Nanobody variants against a single-stranded DNA-binding protein

Target, a single-stranded DNA-binding protein: MNSSNQQQAENHHSPITTTLSGVITKSPSRIKGNTGRPMVKATILAESDKRSSYPLTVVGFDIMALELMAHLRGERLTVTGRMEWNGGYSIVADQIVSV

Starting nanobody: DVQLVESGGGLVQAGGSLRLSCAASGFTFRRYNMYWGRQAPGKGREWVSGIMFRDDFIYYADSVKGRFTISRDNAKNTLYLQMNNLKPEDTALYYCARGPRYDPGKYYWGQGTQVTVSS

Modelled complex:
């Protein structure tokens, strides 16, 4: 089915990687994870051209946890990462920028 | 201009200690997360440790936990890495890095300071 699928430059072809932007509505907070890894989550109101803005949980592990904790409610973030659905939208961040 | 200048590297016997410093200028140091990375010969760069600018939240790579301590002095715009019980595997060029805040995913890196641990 997909012999052409692994062929792209890795910079542009990351499975399930998405870039979204939004304003932080719930401040970053630490999570005690099962693995002992540093974990942090925050909520943004994710912006979309195709639908109403929606709440999105941003999750950071390790270095991304430190990056996420550096931000405050009201700041606008651009987040790149892997989207997940588990009773609500979440993104596991690979990259975070405050704008 | 953002400048990060590392110092304190050198040659040390296994089991020894070194303290690295990173003098920062060209930005408001106290408002950024700061990091140490390292690159051994023939390998990719890896994260060693990171420290938040306003919280006691600290990251250490598993390979250095219990041996390395990151700290910062905001009055001196200086980042530190205390390295104890050094092992030959710690031999690397050590880099100071300023984490991103307003640029997309952009880290600013120093030139590095060499740490060589002899067996």
């Amino acid at each position: 089915m997909n012999s052409s699928n692994q062929q792209q430059a890795e910079n542009h072809h990351s499975p399930i990687t998405t870039t979204l932007s939004g304003v932080i509505t719930k401040s970053p907070s630490r999570i005690k994870g099962n693995t002992g890894r540093p974990m942090v989550k925050a909520t943004i109101l994710a912006e979309s051209d195709k639908r109403s803005s929606y709440p999105l949980t941003v999750v950071g592990f390790d270095i991304m946890a430190l990056e996420l904790m550096a931000h405050l409610r009201g700041e606008r973030l651009t987040v790149t990462g892997r989207m997940e659905w588990n009773g609500g939208y979440s993104i596991v961040a690979d990259q975070i920028v405050s704008v | 201009d953002v400048q990060l200048v590392e110092s304190g590297g050198g040659l040390v016997q296994a089991g020894g200690s070194l303290r690295l410093s990173c003098a920062a200028s060209g930005f408001t140091f106290r408002r950024y997360n700061m990091y140490w990375g390292r690159q051994a010969p023939g390998k990719g760069r890896e994260w060693v440790s990171g420290i938040m600018f306003r919280d006691d939240f600290i990251y250490y790579a598993d390979s250095v936990k219990g041996r390395f301590t990151i700290s910062r002095d905001n009055a001196k715009n200086t980042l530190y890495l205390q390295m104890n019980n050094l092992k030959p595997e710690d031999t690397a060029l050590y880099y100071c890095a300023r984490g991103p805040r307003y640029d997309p995913g952009k880290y600013y890196w120093g030139q590095g300071t060499q740490v060589t641990v002899s067996s």

The site centres on a helical stretch of the target, where the nonpolar Ile63, Leu66, Met69 and Ala70 lie alongside the acidic Glu67. Target Arg30, Pro38 and Asp62 contribute from loops, and Val97 from a strand. The nanobody meets this surface with its three binding loops, CDR1 to CDR3, and framework Trp47.

All structures and binding changes here are computational predictions, not observations. Numbering is sequential along each chain and follows no antibody scheme. Every replacement is made in the nanobody, and each design is built on and compared with the current lead, the best design so far.

Is binding predicted to be tighter or looser after p.Phe57Leu?

Result: Tighter. In CDR2, Phe57 lies against target Arg30, Pro38, Val40, Ala65, Leu66 and Met69. Leucine keeps only the contacts with Arg30, Pro38 and Leu66, so more extensive contact cannot explain the gain. A smaller nonpolar side chain may simply fit more comfortably. This design becomes the current lead.

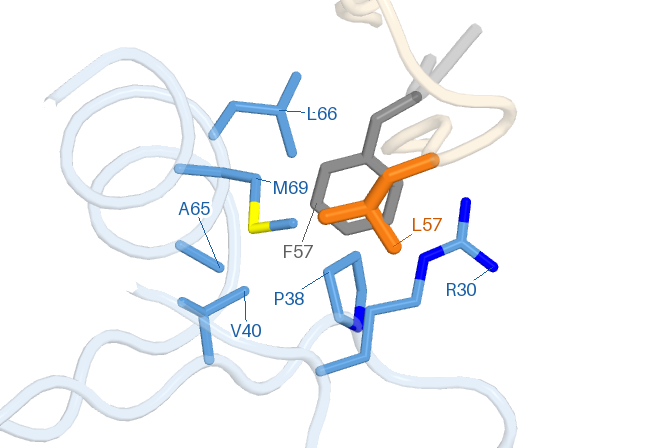
The p.Phe57Leu replacement near target Arg30, Pro38 and Leu66, with the old side chain gray, the new one orange and target residues blue. Throughout, dashed lines are the polar contacts of just the one model drawn; the discussion ignores those that don't recur across predictions.

What happens to predicted affinity with p.Leu57Met?

Result: It holds steady. Methionine keeps leucine's contacts with target Arg30, Pro38 and Leu66 and also reaches Val40. The extra reach brings no clear benefit, suggesting that either aliphatic side chain suits this patch. Leu57 stays.

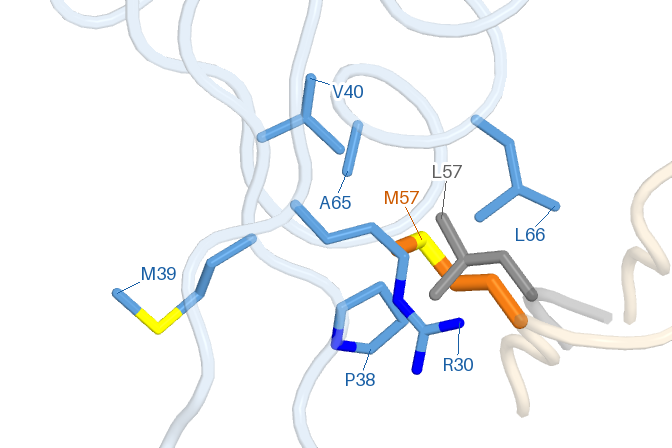
The p.Leu57Met replacement near target Arg30, Pro38, Val40 and Leu66.

How do p.Tyr35Leu and p.Asp56Trp together change affinity for the target?

Result: They are predicted to lower it. Tyr35 in CDR1 rests on target Ile63 and Leu66, whereas leucine only grazes Ile63. In CDR2, position 56 hardly reaches target Arg30 with either side chain, and nanobody Met52 loses contact with target Leu66. Poorer coverage of the helix is a plausible cause, though neither replacement is tested alone. Both are dropped.

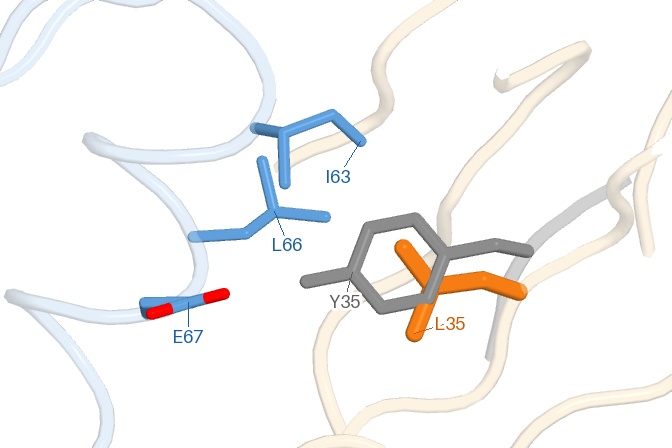
The p.Tyr35Leu replacement beside target Ile63, Leu66 and Glu67.

Should we expect tighter or looser binding after p.Phe53Asp?

Result: Neither, really. Phe53 in CDR2 leans on target Ala70, while aspartate finds no lasting partner. Nanobody Met52 also comes away from target Leu66. Neither contact appears essential, and the current lead is unchanged.

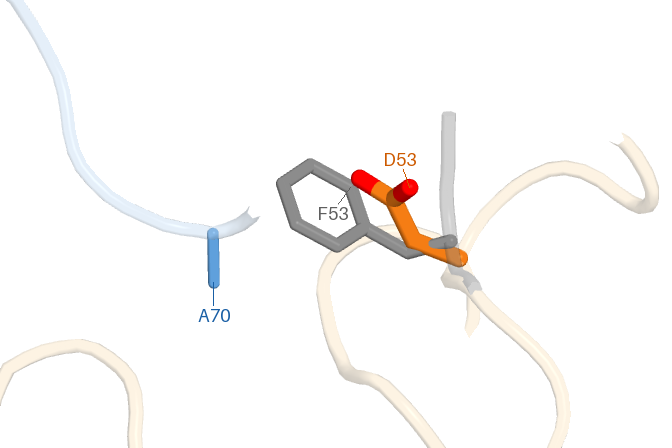
The p.Phe53Asp replacement beside target Ala70.

How does predicted affinity respond to p.Gly50Trp?

Result: It falls sharply. Gly50 in CDR2 just brushes target Leu66. With tryptophan, the nanobody cannot be placed reliably on the target, so the new contacts are unknown. Glycine has no side chain, and there may be no room here for a large ring system. Gly50 stays.

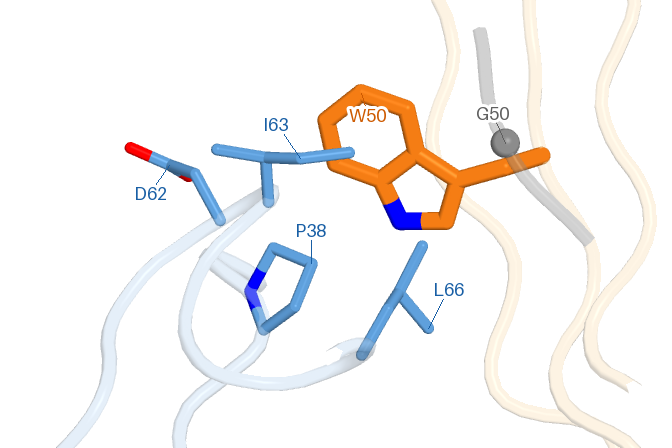
The p.Gly50Trp replacement near target Pro38, Asp62, Ile63 and Leu66.

How does combining p.Ile51Tyr with p.Phe53Trp change affinity?

Result: It is expected to lower it. Both CDR2 positions behave as before, with 51 skimming target Leu66 and 53 resting on target Ala70. Nanobody Met52 loses its contact with target Leu66, but that also happens without penalty with p.Phe53Asp. The contacts therefore do not explain the decline. Neither replacement is kept.

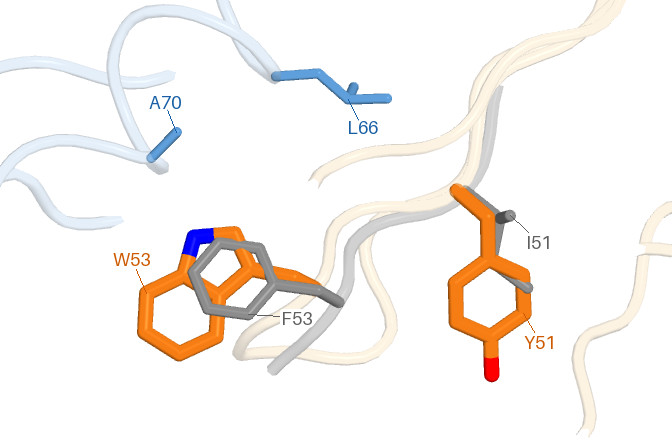
The p.Ile51Tyr and p.Phe53Trp replacements near target Leu66 and Ala70.

Is modelled binding tighter or looser after p.Met52Ser?

Result: Tighter. Met52 in CDR2 lies against target Leu66 and Met69, while serine only grazes Leu66. Elsewhere, nanobody Arg54 now meets target Met69, and nanobody Pro104 meets target Ile96. Removing bulk may let other residues settle against the target. This design becomes the current lead, carrying Ser52 and Leu57.

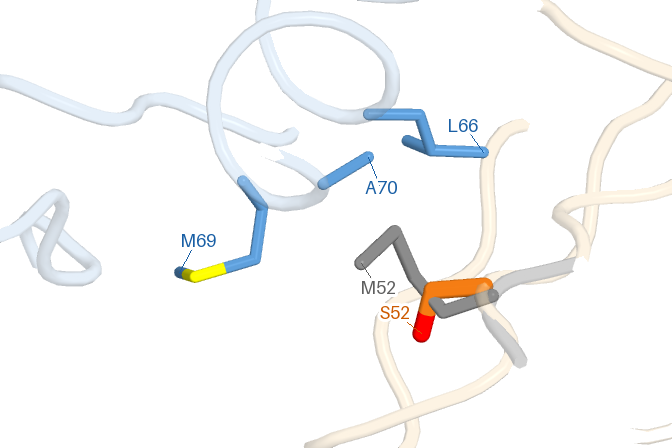
The p.Met52Ser replacement beside target Leu66, Met69 and Ala70.

What change in predicted affinity follows p.Asn33Asp with p.Tyr35Phe?

Result: It falls. Asn33 in CDR1 hydrogen-bonds to the backbone of target Leu66, and aspartate keeps the contact but loses the bond. Phe35 covers target Ile63 and Leu66 as tyrosine does. Nanobody Tyr59 also parts from target Leu66, and nanobody Pro104 from target Ile96 and Ser98. Aspartate's lack of a side-chain hydrogen-bond donor may be responsible, but the missing tyrosine hydroxyl could matter too. Both replacements are dropped.

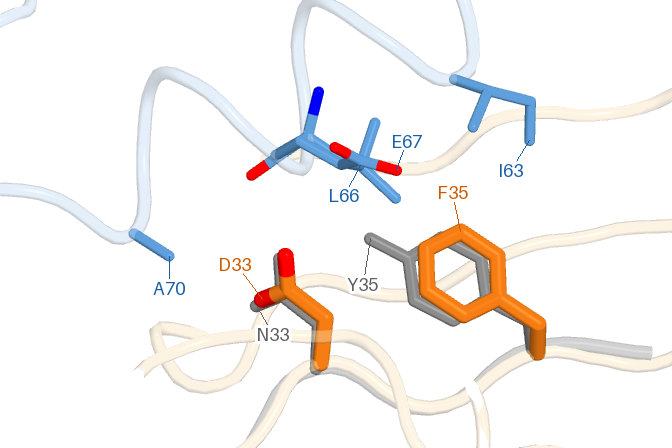
The p.Asn33Asp and p.Tyr35Phe replacements near target Ile63, Leu66, Glu67 and Ala70.

How does p.Tyr107Asn change computed affinity?

Result: It probably leaves it unchanged. Tyr107 in CDR3 hydrogen-bonds to target Glu67, while asparagine makes no stable contact. The nanobody shifts, and its Tyr35 and the backbone of its Arg101 bond to Glu67 instead. Nanobody Pro100 loses contact with that glutamate, and nanobody Pro104 with target Ile96 and Ser98. The gains may offset the losses. Tyr107 stays.

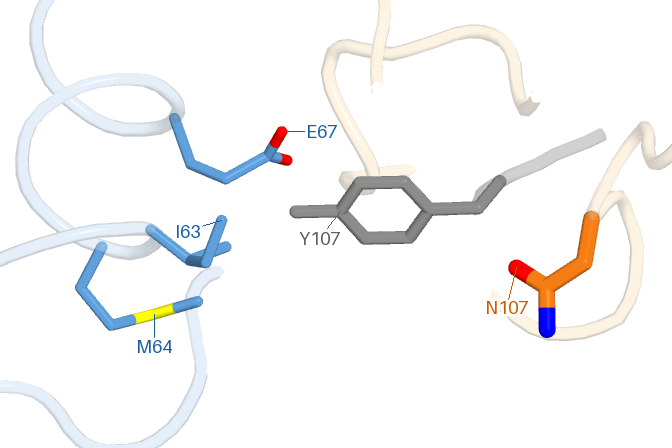
The p.Tyr107Asn replacement near target Ile63, Met64 and Glu67.

Is tighter or looser binding predicted after p.Gly50Phe with p.Arg54Val?

Result: Much looser. In the current lead's CDR2, Gly50 lightly touches target Leu66 and Arg54 rests on target Met69. The new design yields no dependable bound arrangement. Its resemblance to p.Gly50Trp suggests crowding at position 50, although valine may contribute. Neither replacement is kept.

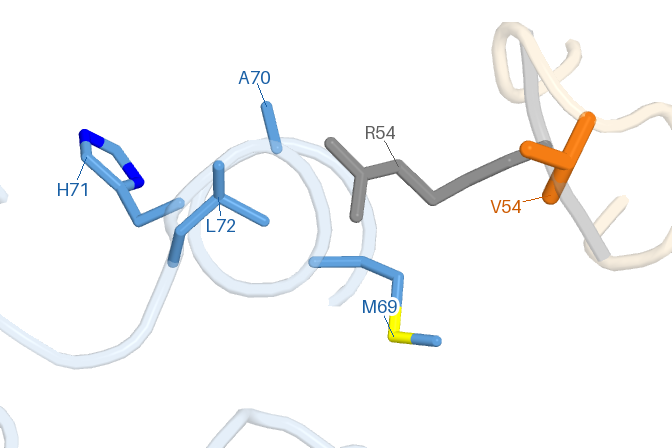
The p.Arg54Val replacement near target Met69, Ala70, His71 and Leu72.

What does p.Tyr59Val do to predicted affinity?

Result: Predicted affinity falls. Tyr59 in CDR2 spans target Pro38, Asp62, Ile63 and Leu66, and valine keeps all but Ile63. Nanobody Arg54 also loses target Met69, and nanobody Pro104 loses target Ile96. The short, branched side chain seems less able than a broad ring to bridge the target's loop and helix. Tyr59 stays.

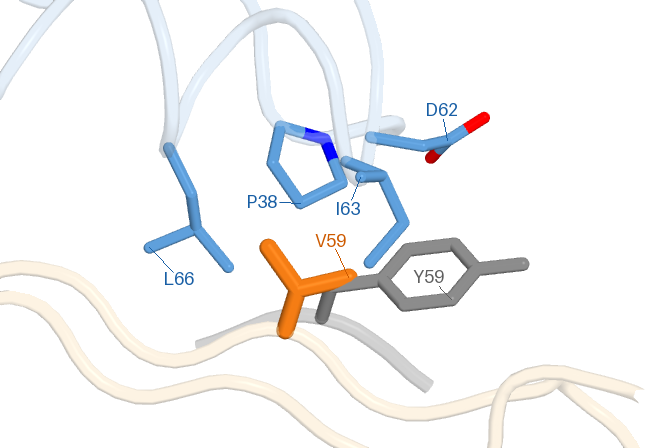
The p.Tyr59Val replacement beside target Pro38, Asp62, Ile63 and Leu66.

How does p.Tyr107Val change affinity for the target?

Result: It is predicted to leave it about the same. Valine cannot form tyrosine's hydrogen bond to target Glu67 and finds no other lasting contact. The nanobody shifts, and its Pro104 leaves target Ile96 and Ser98. As with asparagine, the bond from position 107 appears dispensable. The current lead stands.

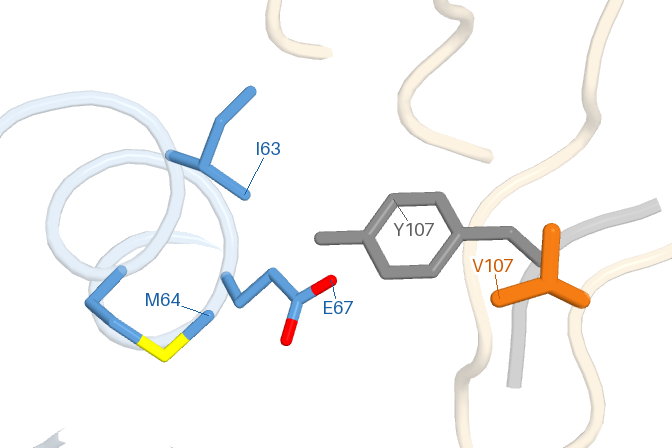
The p.Tyr107Val replacement near target Ile63, Met64 and Glu67.

Is binding expected to be tighter or looser after p.Gly50Ala with p.Arg54His?

Result: Looser. Ala50 grazes target Ile63 as well as Leu66, while His54 gives up arginine's contact with target Met69. Nanobody Tyr35 and Tyr59 both lose target Leu66. Even a methyl group at position 50 may disturb the nearby packing, but its effect cannot be separated from that of histidine. Both are dropped.

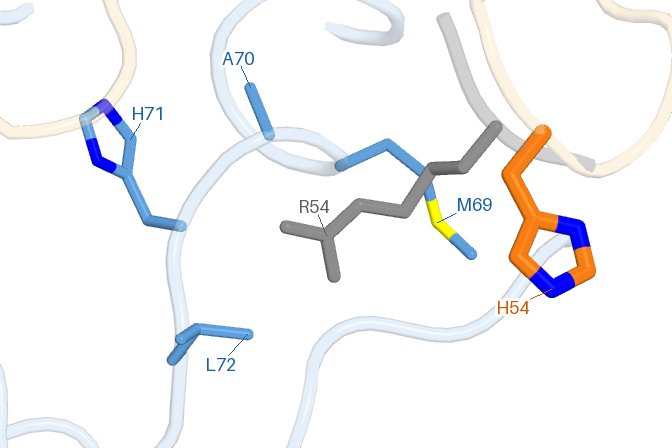
The p.Arg54His replacement near target Met69, Ala70, His71 and Leu72.

What happens to predicted affinity with p.Gly50Tyr?

Result: It falls steeply. Where glycine sits just within reach of target Leu66, tyrosine leaves the complex too uncertain for contacts to be read. Every design with an aromatic residue here fares similarly, which supports the inference that the target helix approaches too closely to admit a ring. Gly50 stays.

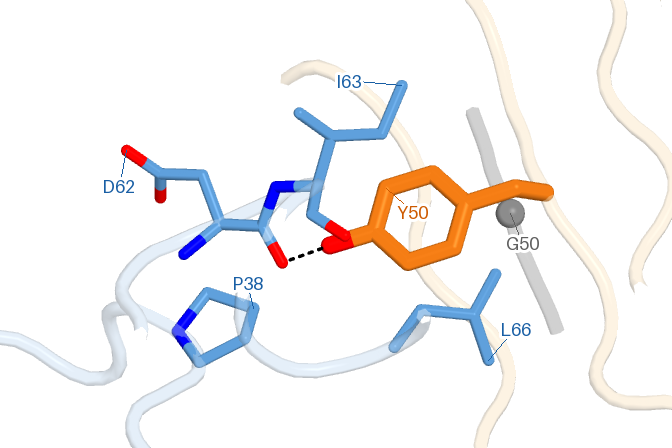
The p.Gly50Tyr replacement near target Pro38, Asp62, Ile63 and Leu66.

How do p.Gly99Ser and p.Asp103Ser together change affinity?

Result: They are predicted to raise it. Neither original CDR3 residue has a lasting target contact. Ser103 still has none, but Ser99 hydrogen-bonds to target Glu67. Nanobody Tyr35 now lies against and bonds to the same glutamate, and nanobody Arg101 bonds to the backbone of target Ala70. In exchange, nanobody Arg54, Tyr59 and Pro100 lose their packing against target Met69, Leu66 and Glu67, respectively. Hydroxyl donors suit a carboxylate, and removing Asp103's negative charge may also help near an acidic surface, so neither replacement can take sole credit. Both pass into the current lead.

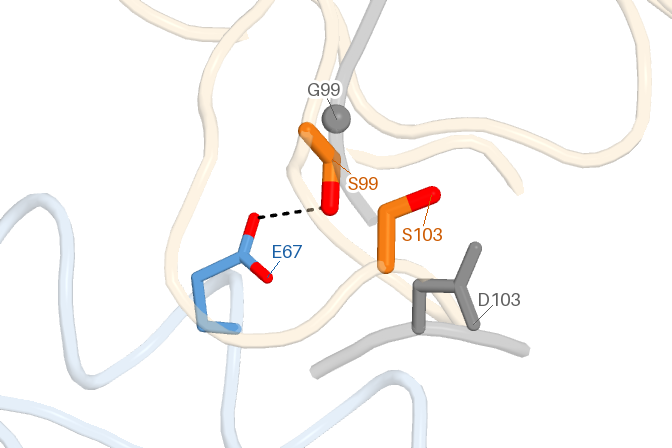
The p.Gly99Ser and p.Asp103Ser replacements with target Glu67.

Is predicted binding tighter or looser after p.Pro104Ser?

Result: Neither, really. Pro104 in CDR3 sits against target Val97, which serine only brushes. Nanobody Arg101 also loses its contact with target His71 and its salt bridge to target Glu75. These interactions seem to add little overall. Pro104 stays.

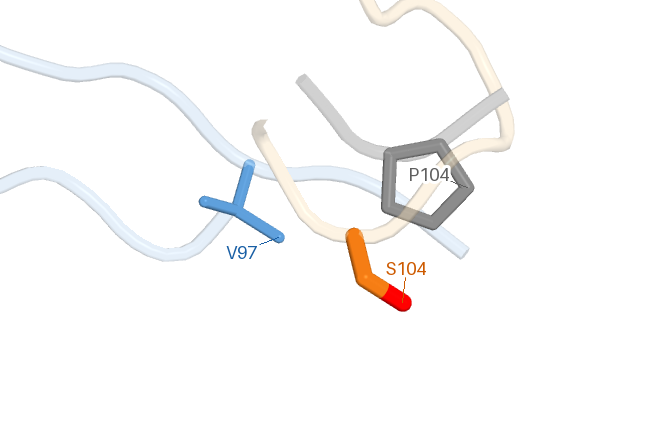
The p.Pro104Ser replacement beside target Val97.

The best design overall combines p.Met52Ser, p.Phe57Leu, p.Gly99Ser and p.Asp103Ser. It is predicted to bind far more tightly than the starting nanobody, and its interface is modelled with confidence.

Final nanobody: DVQLVESGGGLVQAGGSLRLSCAASGFTFRRYNMYWGRQAPGKGREWVSGISFRDDLIYYADSVKGRFTISRDNAKNTLYLQMNNLKPEDTALYYCARSPRYSPGKYYWGQGTQVTVSS

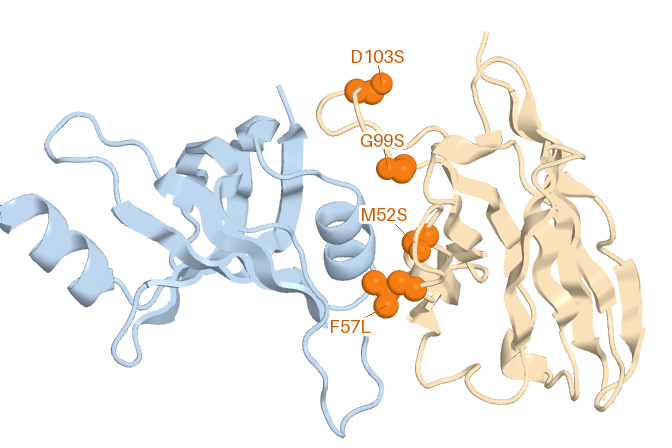
The whole final complex, with the target pale blue, the nanobody pale orange and the side chains that differ from the start as orange spheres.

The predictions favor a binder that covers the nonpolar face of the target helix while meeting its hydrogen-bonding needs. Nanobody Tyr35, Trp47 and Tyr59 supply aromatic surface around target Ile63. An aliphatic residue at nanobody position 57, leucine or methionine, suits the patch around target Pro38 and Leu66, and a small serine is preferred to methionine at position 52. Hydrogen-bond donors complete the interface: nanobody Tyr35 and Ser99 engage target Glu67, while nanobody Asn33, Arg54 and Arg101 reach the target backbone at Leu66, Met69 and Ala70, respectively.

Nanobody positions 53, 104 and 107 tolerate the single replacements tried, with no clear gain. The predictions disfavor shortening Tyr59 to valine, as well as the paired changes that strip packing or hydrogen bonding from CDR1. Above all, they favor keeping glycine at nanobody position 50 and avoiding an aromatic side chain there.